The target is a carrier domain-containing protein from Pseudonocardiaceae.

Target sequence: MTTNEAVDSVADSEVATRISAYVETKAKAAVAHDTDLAEAGILTSMVAMEMVVFLESAFEISIIGRDLKMDNFRTVNTMAALVTRLRETAADA

Starting nanobody, numbered sequentially along the chain: QVQLQESGGGLVQAGGSLRLSCAASGNSISNLIMGWYRQAPGKEREFVAAIRPNGRTDYADSVKGRFTISRDNAKNTVYLQMNSLKPEDTAVYYCASLIMDYWGQGTQVTVSS

Here is the predicted structure of the unmutated complex.
């Protein structure tokens, strides 16, 4: 069953799934999409830097300074929301 | 872990210049995204500038063209050159490793008219 209402959900799900897969390579374990990566000890300074590079490359976006803040990288879900927002902005350009 | 210490703040007349320095210790900053934030009394901390390991820089619109961020990896130091200063630039300026909560203690910049 594929419907128009599922298209936006699938796009967001696919973004989150790709981010989750990358996070799991760093954690070497499964990570829930709402897990606080900083509290879990996964989001170190090195991982955060790698995450920015990954997100920009994988989703062809630019993460500018105001968006380079902990709250945007705290969970898979917040990174997916950031990516989705930045992709919508880039599409208007 | 990285410890960050800002210096170079002070009092300056509008239109003047200051250069802030951020000395890092404990680990190299060459792989880190480094930046400057500022906070004026009664306002939220706001982004000023960032520099990435590959040299790419980003600036807040309010400082673009007037401020320049740079880094010297050999000295493990980040700089903020602030030109054409305005009273609105008055704030405590913080050096930070962006995303990660490594922050300096801040240096006061006061711009008088």
């Amino acid at each position: 069953m594929t419907t128009n209402e599922a298209v936006d959900s699938v796009a967001d799900s696919e973004v989150a799934t790709r981010i989750s897969a990358y996070v799991e390579t760093k954690a070497k374990a499964a990570v829930a999409h709402d897990t606080d990566l900083a509290e879990a000890g996964i989001l170190t300074s090195m991982v955060a830097m790698e995450m920015v590079v990954f997100l920009e490359s994988a989703f062809e976006i630019s993460i500018i300074g105001r968006d380079l803040k902990m709250d945007n990288f705290r969970t898979v879900n917040t990174m997916a929301a950031l990516v989705t927002r930045l992709r919508e902005t880039a599409a208007d350009a | 872990q990285v410890q960050l210490q800002e210096s170079g703040g002070g009092l300056v007349q509008a239109g003047g210049s200051l250069r802030l320095s951020c000395a890092a210790s404990g680990n190299s900053i060459s792989n880190l995204i480094m930046g400057w934030y500022r906070q004026a009394p009664g306002k939220e901390r706001e982004f000023v500038a960032a520099i990435r390991p590959n040299g790419r820089t980003d600036y807040a619109d309010s400082v673009k063209g007037r401020f320049t961020i740079s880094r010297d990896n050999a000295k493990n130091t980040v700089y903020l050159q602030m030109n054409s200063l305005k009273p609105e630039d008055t704030a405590v300026y913080y050096c930070a490793s962006l995303i990660m909560d490594y922050w300096g203690q801040g240096t006061q910049v006061t711009v008088s008219s």

All structures and changes in binding described here are predictions, and none has been measured.

The first design makes D58E in CDR2 of the nanobody, where Asp58 grazes target Gly65. It is less likely to bind than the starting design, by the model, so the start remains the baseline. The complex cannot be placed reliably. Glutamate keeps the charge, so its extra length may be the problem.

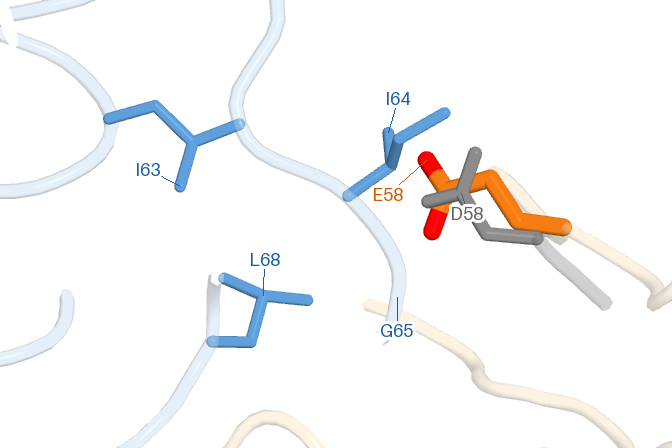
D58E near target Ile64 and Gly65, with the old side chain gray, the new one orange and target residues blue. Only one of the repeated predictions is pictured each time, with dashes for its possible hydrogen bonds; the discussion ignores those that don't recur across predictions.

N31T+I33F changes CDR1, where Asn31 brushes target Met46 and Met49, and Ile33 rests on target Leu68. The pair is computed to be favorable and becomes the baseline. Thr31 only skims Met49, while Phe33 spans Met49, Val52 and Leu68. Binder Ile99 gains a backbone hydrogen bond with Leu68, and binder Arg56 loses its salt bridge to target Glu56. Covering that hydrophobic patch with a ring plausibly helps, although neither mutation is tested alone.

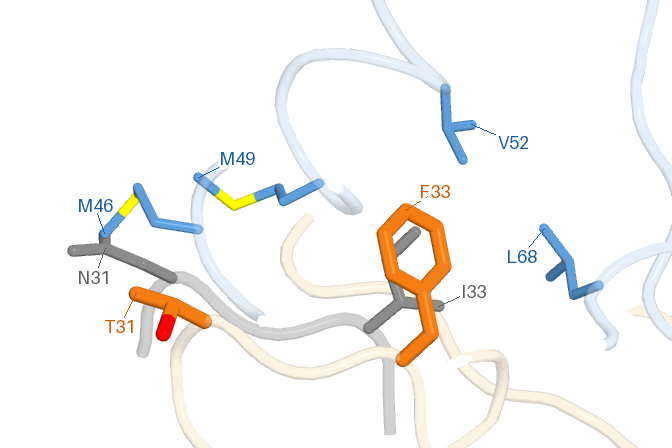
N31T+I33F with target Met46, Met49, Val52 and Leu68.

T31I replaces the threonine at the edge of target Met49. The model finds this design more likely to bind, and it is carried forward. Ile31 settles against target Met46, probably a better match for methionine than a small polar residue. Binder Ile99 adds a backbone hydrogen bond with target Met70, while binder Arg56 loses a hydrogen bond to target Ser62.

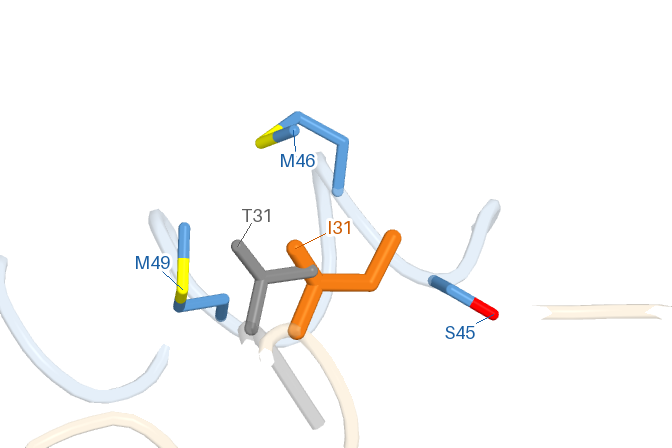
T31I with target Ser45, Met46 and Met49.

D58M returns to Asp58, which now lies against target Ile64 and hydrogen-bonds to the backbone of Gly65. The mutation is computed to be strongly unfavorable. No dependable pose emerges, perhaps because a longer, nonpolar side chain cannot replace that hydrogen bond.

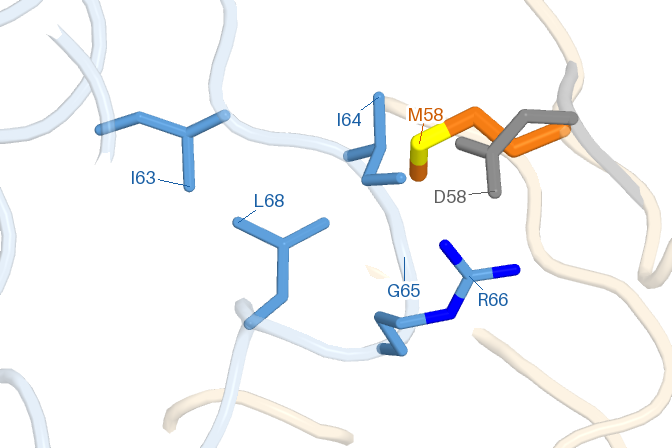
D58M overlaid on the baseline pose, with target Ile64, Gly65 and Arg66.

D58N swaps the same aspartate, next to target Ile64 and Gly65, for its neutral amide. This design is much less likely to bind, by the model. Its placement is also uncertain. Together, the three substitutions suggest that the site needs both the short reach and the charge of aspartate.

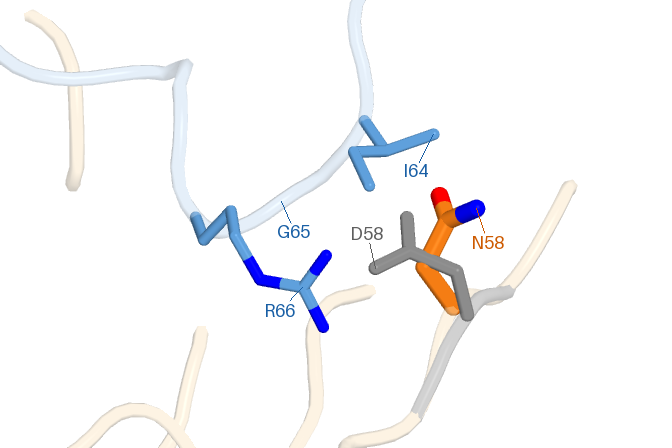
D58N overlaid on the baseline pose, with target Ile64, Gly65 and Arg66.

I31P puts proline in place of the isoleucine that meets target Met46. The computed effect is very unfavorable. Pro31 gives up Met46 and just reaches Met49, and the backbone bond from binder Ile99 to target Met70 disappears. Proline likely offers too little reach and may also constrain CDR1.

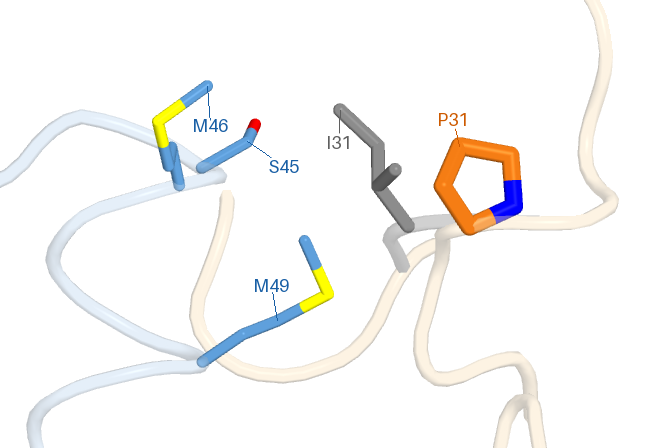
I31P with target Ser45, Met46 and Met49.

I99V shortens a CDR3 residue that sits among target Ala48, Leu68 and Phe73 and forms backbone hydrogen bonds with Leu68 and Met70. By the model, binding becomes far less likely. Val99 nevertheless keeps all those partners, while binder Tyr37 replaces Asp58 in bonding to the target Gly65 backbone. The contacts do not explain so large a drop, though valine may underfill the pocket.

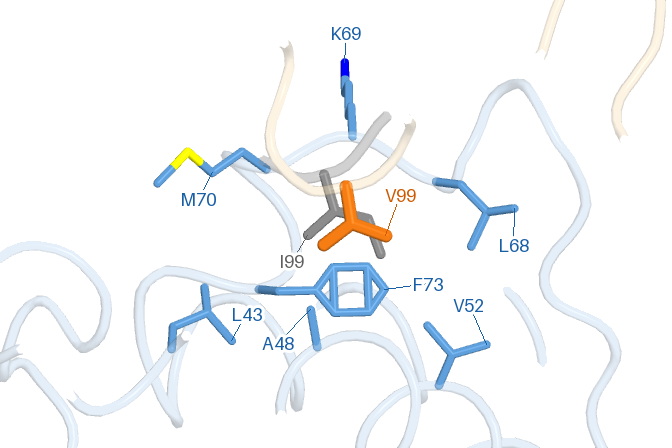
I99V with target Ala48, Leu68, Met70 and Phe73.

I99T introduces a hydroxyl into the same pocket of target Ala48, Leu68 and Phe73. It is computed to be highly unfavorable. The model settles on no clear pose. Threonine is both smaller and more polar than isoleucine, a likely mismatch for these nonpolar surroundings.

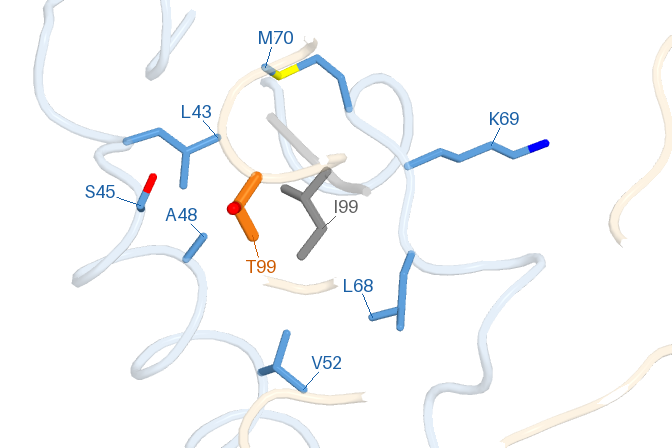
I99T overlaid on the baseline pose, with target Ala48, Val52, Leu68 and Met70.

L32V+Y59R alters two peripheral residues: Leu32 in CDR1 grazes target Ser45, and Tyr59 in CDR2 grazes target Arg66. The model rates the design less likely to bind. Val32 keeps the light contact, whereas Arg59 has no consistent partner. Repulsion from Arg66 is possible, but the two mutations cannot be separated.

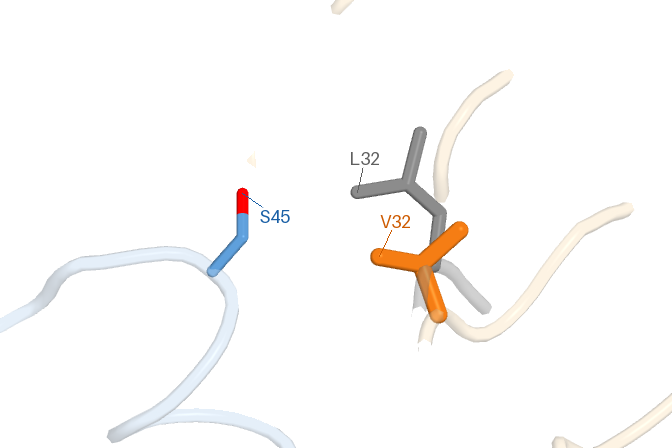
L32V, from L32V+Y59R, with target Ser45.

F33W enlarges the ring lying across target Met49, Val52 and Leu68. The change is computed to be strongly unfavorable. The nanobody's position becomes uncertain, and the indole may simply be too bulky for a space that accommodates phenylalanine.

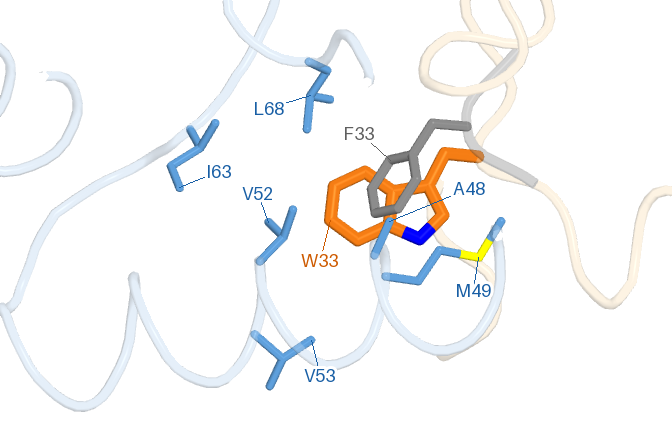
F33W with target Met49, Val52, Ile63 and Leu68.

I31V+M100K trims the residue against target Met46 and puts a charge at Met100, which lies along target Thr44 and Ser45 from CDR3. Binding is much less likely, by the model. There is no trustworthy pose to inspect. Reduced reach at 31, a poorly solvated lysine at 100, or both could be responsible.

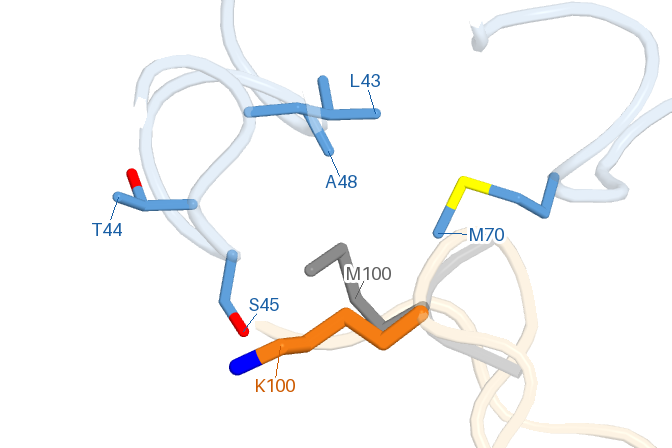
M100K, from I31V+M100K, overlaid on the baseline pose with target Leu43, Thr44 and Ser45.

L98Q changes the CDR3 leucine that leans on target Leu68. The computed result is very unfavorable. Gln98 still meets Leu68, but binder Phe47 loses target Arg66, and binder Asp58 loses its bond to target Gly65. An amide probably suits Leu68 poorly, and the disturbance appears to spread along the neighboring target segment.

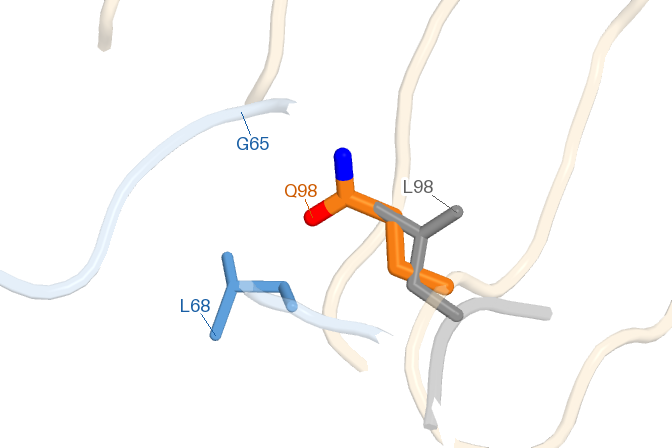
L98Q with target Gly65 and Leu68.

L32M gives a longer, flexible side chain to the position that brushes target Ser45. This design is more likely to bind, by the model, and takes over as the baseline. Met32 still makes only light contact with Ser45. Binder Met100 picks up target Leu43, while binder Ile99 loses its backbone bond to target Met70. The benefit may be indirect, through the seating of CDR3, since the contact at 32 does not explain it.

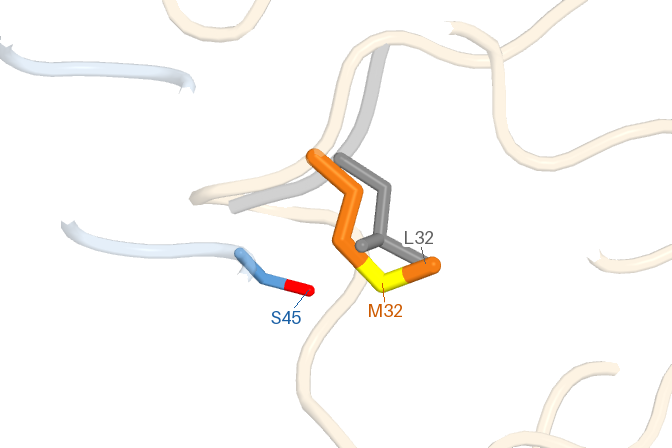
L32M with target Ser45.

L98I moves the branch point of the side chain that rests on target Leu68. The model makes binding far less likely. It also fails to place the complex with confidence. Isoleucine is just as hydrophobic as leucine, so shape appears to matter here as well as polarity.

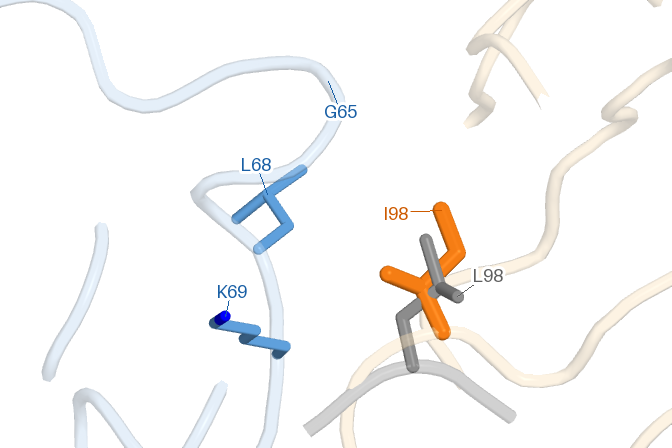
L98I with target Gly65, Leu68 and Lys69.

I99F brings a ring to the pocket of target Ala48, Leu68 and Phe73, where Ile99 also shares a backbone bond with Leu68. It is computed to be strongly unfavorable. Phe99 touches more of the target, adding Ser45, Met49, Val52, Lys69 and Met70, but the backbone bond is gone. Binder Phe47, Pro53 and Met100 also lose target Arg66, Met49 and Leu43, respectively. With smaller residues also disfavored, the pocket seems closely fitted to isoleucine.

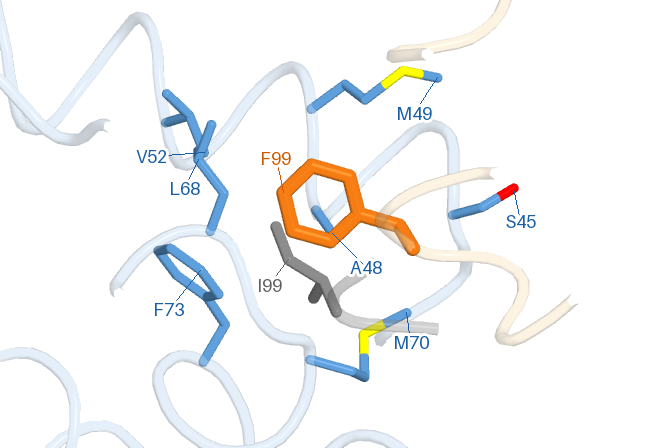
I99F with target Ala48, Met49, Val52, Leu68, Met70 and Phe73.

F33L+L98P changes two residues that share target Leu68, with Phe33 also covering Met49 and Val52. The design is much less likely to bind, by the model. Leu33 no longer reaches Val52. Pro98 keeps Leu68 and gains a backbone bond with target Met70, and binder Arg52 meets Met49. However, binder Phe47 loses target Arg66, and the bonds from binder Asp58 to Gly65 and Ile99 to Leu68 break. These losses likely outweigh the gains, though neither mutation can be singled out.

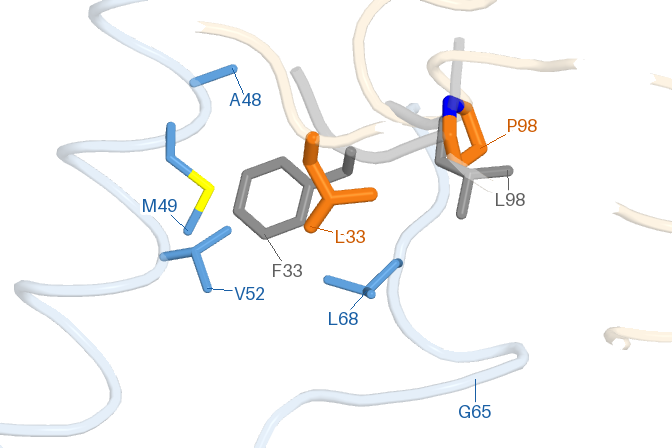
F33L+L98P with target Met49, Val52, Gly65 and Leu68.

A50N enlarges a small CDR2 residue that lies just within reach of target Gly65. The computed effect is highly unfavorable. Asn50 only skims Gly65 and Leu68. The contacts give no clear cause, but an amide may be crowded here or lack a hydrogen-bond partner.

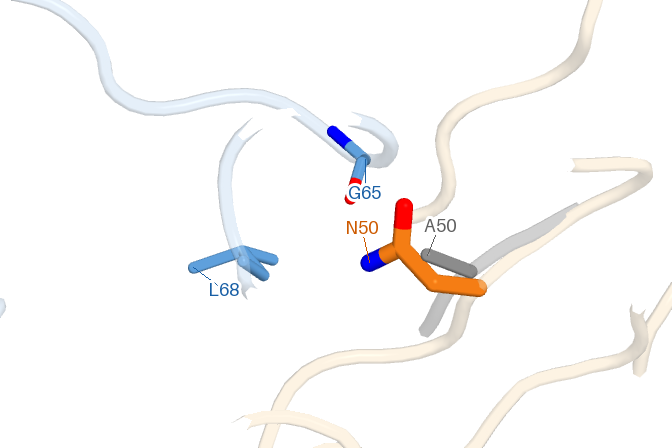
A50N with target Gly65 and Leu68.

L98I+I99F combines two CDR3 mutations, at the leucine on target Leu68 and the isoleucine among Ala48, Leu68 and Phe73. By the model, the pair is far less likely to bind, as each is alone. The pose shifts: Ile98 keeps Leu68, and Phe99 again spreads widely without the backbone bond. Binder Phe47, Pro53 and Asp58 lose their links to target Arg66, Met49 and Gly65, suggesting that the ring is accommodated at the expense of the surrounding interface.

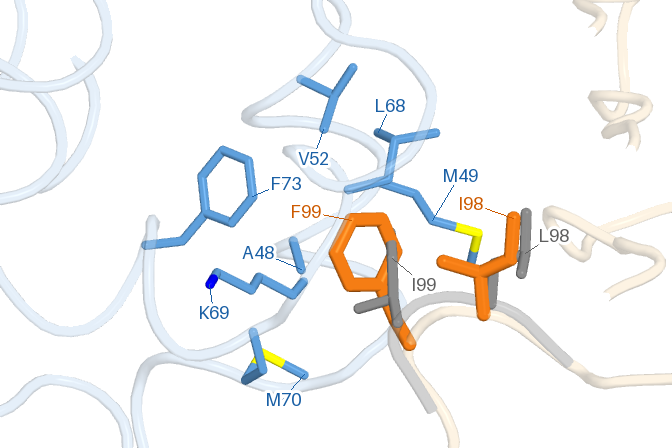
L98I+I99F with the baseline binder overlaid on the new pose, beside target Ala48, Leu68, Met70 and Phe73.

A50N+L98I pairs mutations at the residues next to target Gly65 and Leu68, respectively. The combination is computed to be strongly unfavorable. Asn50 brushes both target residues and Ile98 stays on Leu68, but binder Asp58 and Ile99 lose their hydrogen bonds to the Gly65 and Leu68 backbones. Neither mutation appears to compensate for the other.

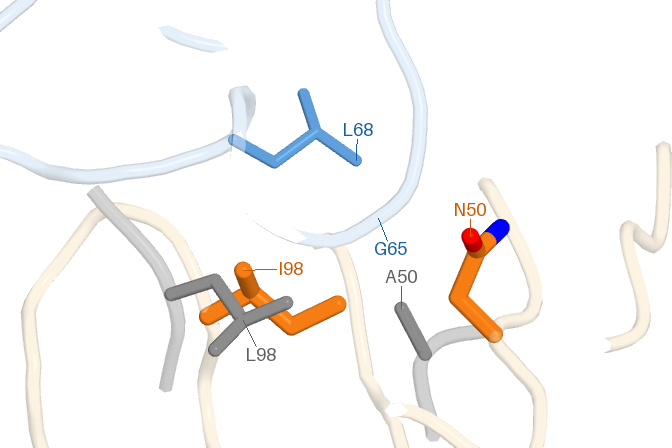
A50N+L98I with target Gly65 and Leu68.

The best design carries N31I+L32M+I33F, all in CDR1. It has a confidently predicted interface and is far more likely to bind than the starting nanobody, by the model.

Final sequence: QVQLQESGGGLVQAGGSLRLSCAASGNSISIMFMGWYRQAPGKEREFVAAIRPNGRTDYADSVKGRFTISRDNAKNTVYLQMNSLKPEDTAVYYCASLIMDYWGQGTQVTVSS

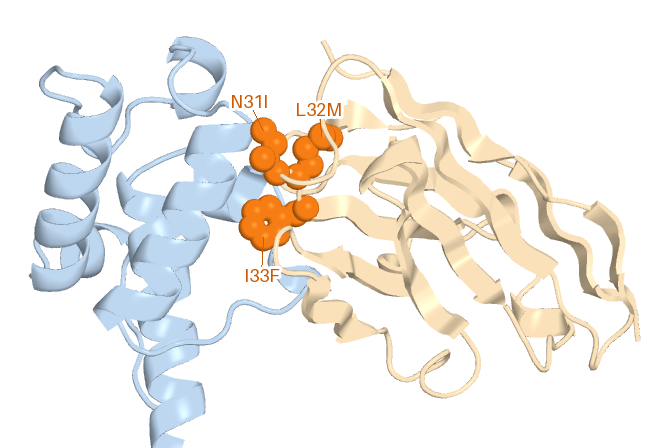
The final complex, with the target pale blue, the binder pale orange and the side chains that differ from the start as orange spheres.

The predictions favor closely fitted hydrophobic side chains over the target's Met46, Ala48, Met49, Val52, Leu68 and Phe73. On the binder, that means isoleucine at 31 for the two methionines, phenylalanine at 33 across Met49, Val52 and Leu68, leucine at 98 against Leu68, and isoleucine at 99 in the pocket, with its backbone bonded to Leu68. Methionine is preferred at 32, possibly indirectly, and Met100 covers target Leu43 to Ser45.

Along target Ser62 to Arg66, the predictions favor keeping binder Asp58 for the Gly65 backbone and a small residue, alanine, at 50. Binder Arg52 pairs with target Glu56 and the Ile63 backbone, framework Phe47 lies on Gly65 and Arg66, and Pro53 meets Met49, although none of these three is varied.

The model disfavors proline at 31, tryptophan at 33, asparagine at 50, and every replacement tried at 58, 98 and 99. Even conservative swaps are costly at those last three positions, and extra contacts are not predicted to help when they displace the backbone hydrogen bonds and neighboring packing.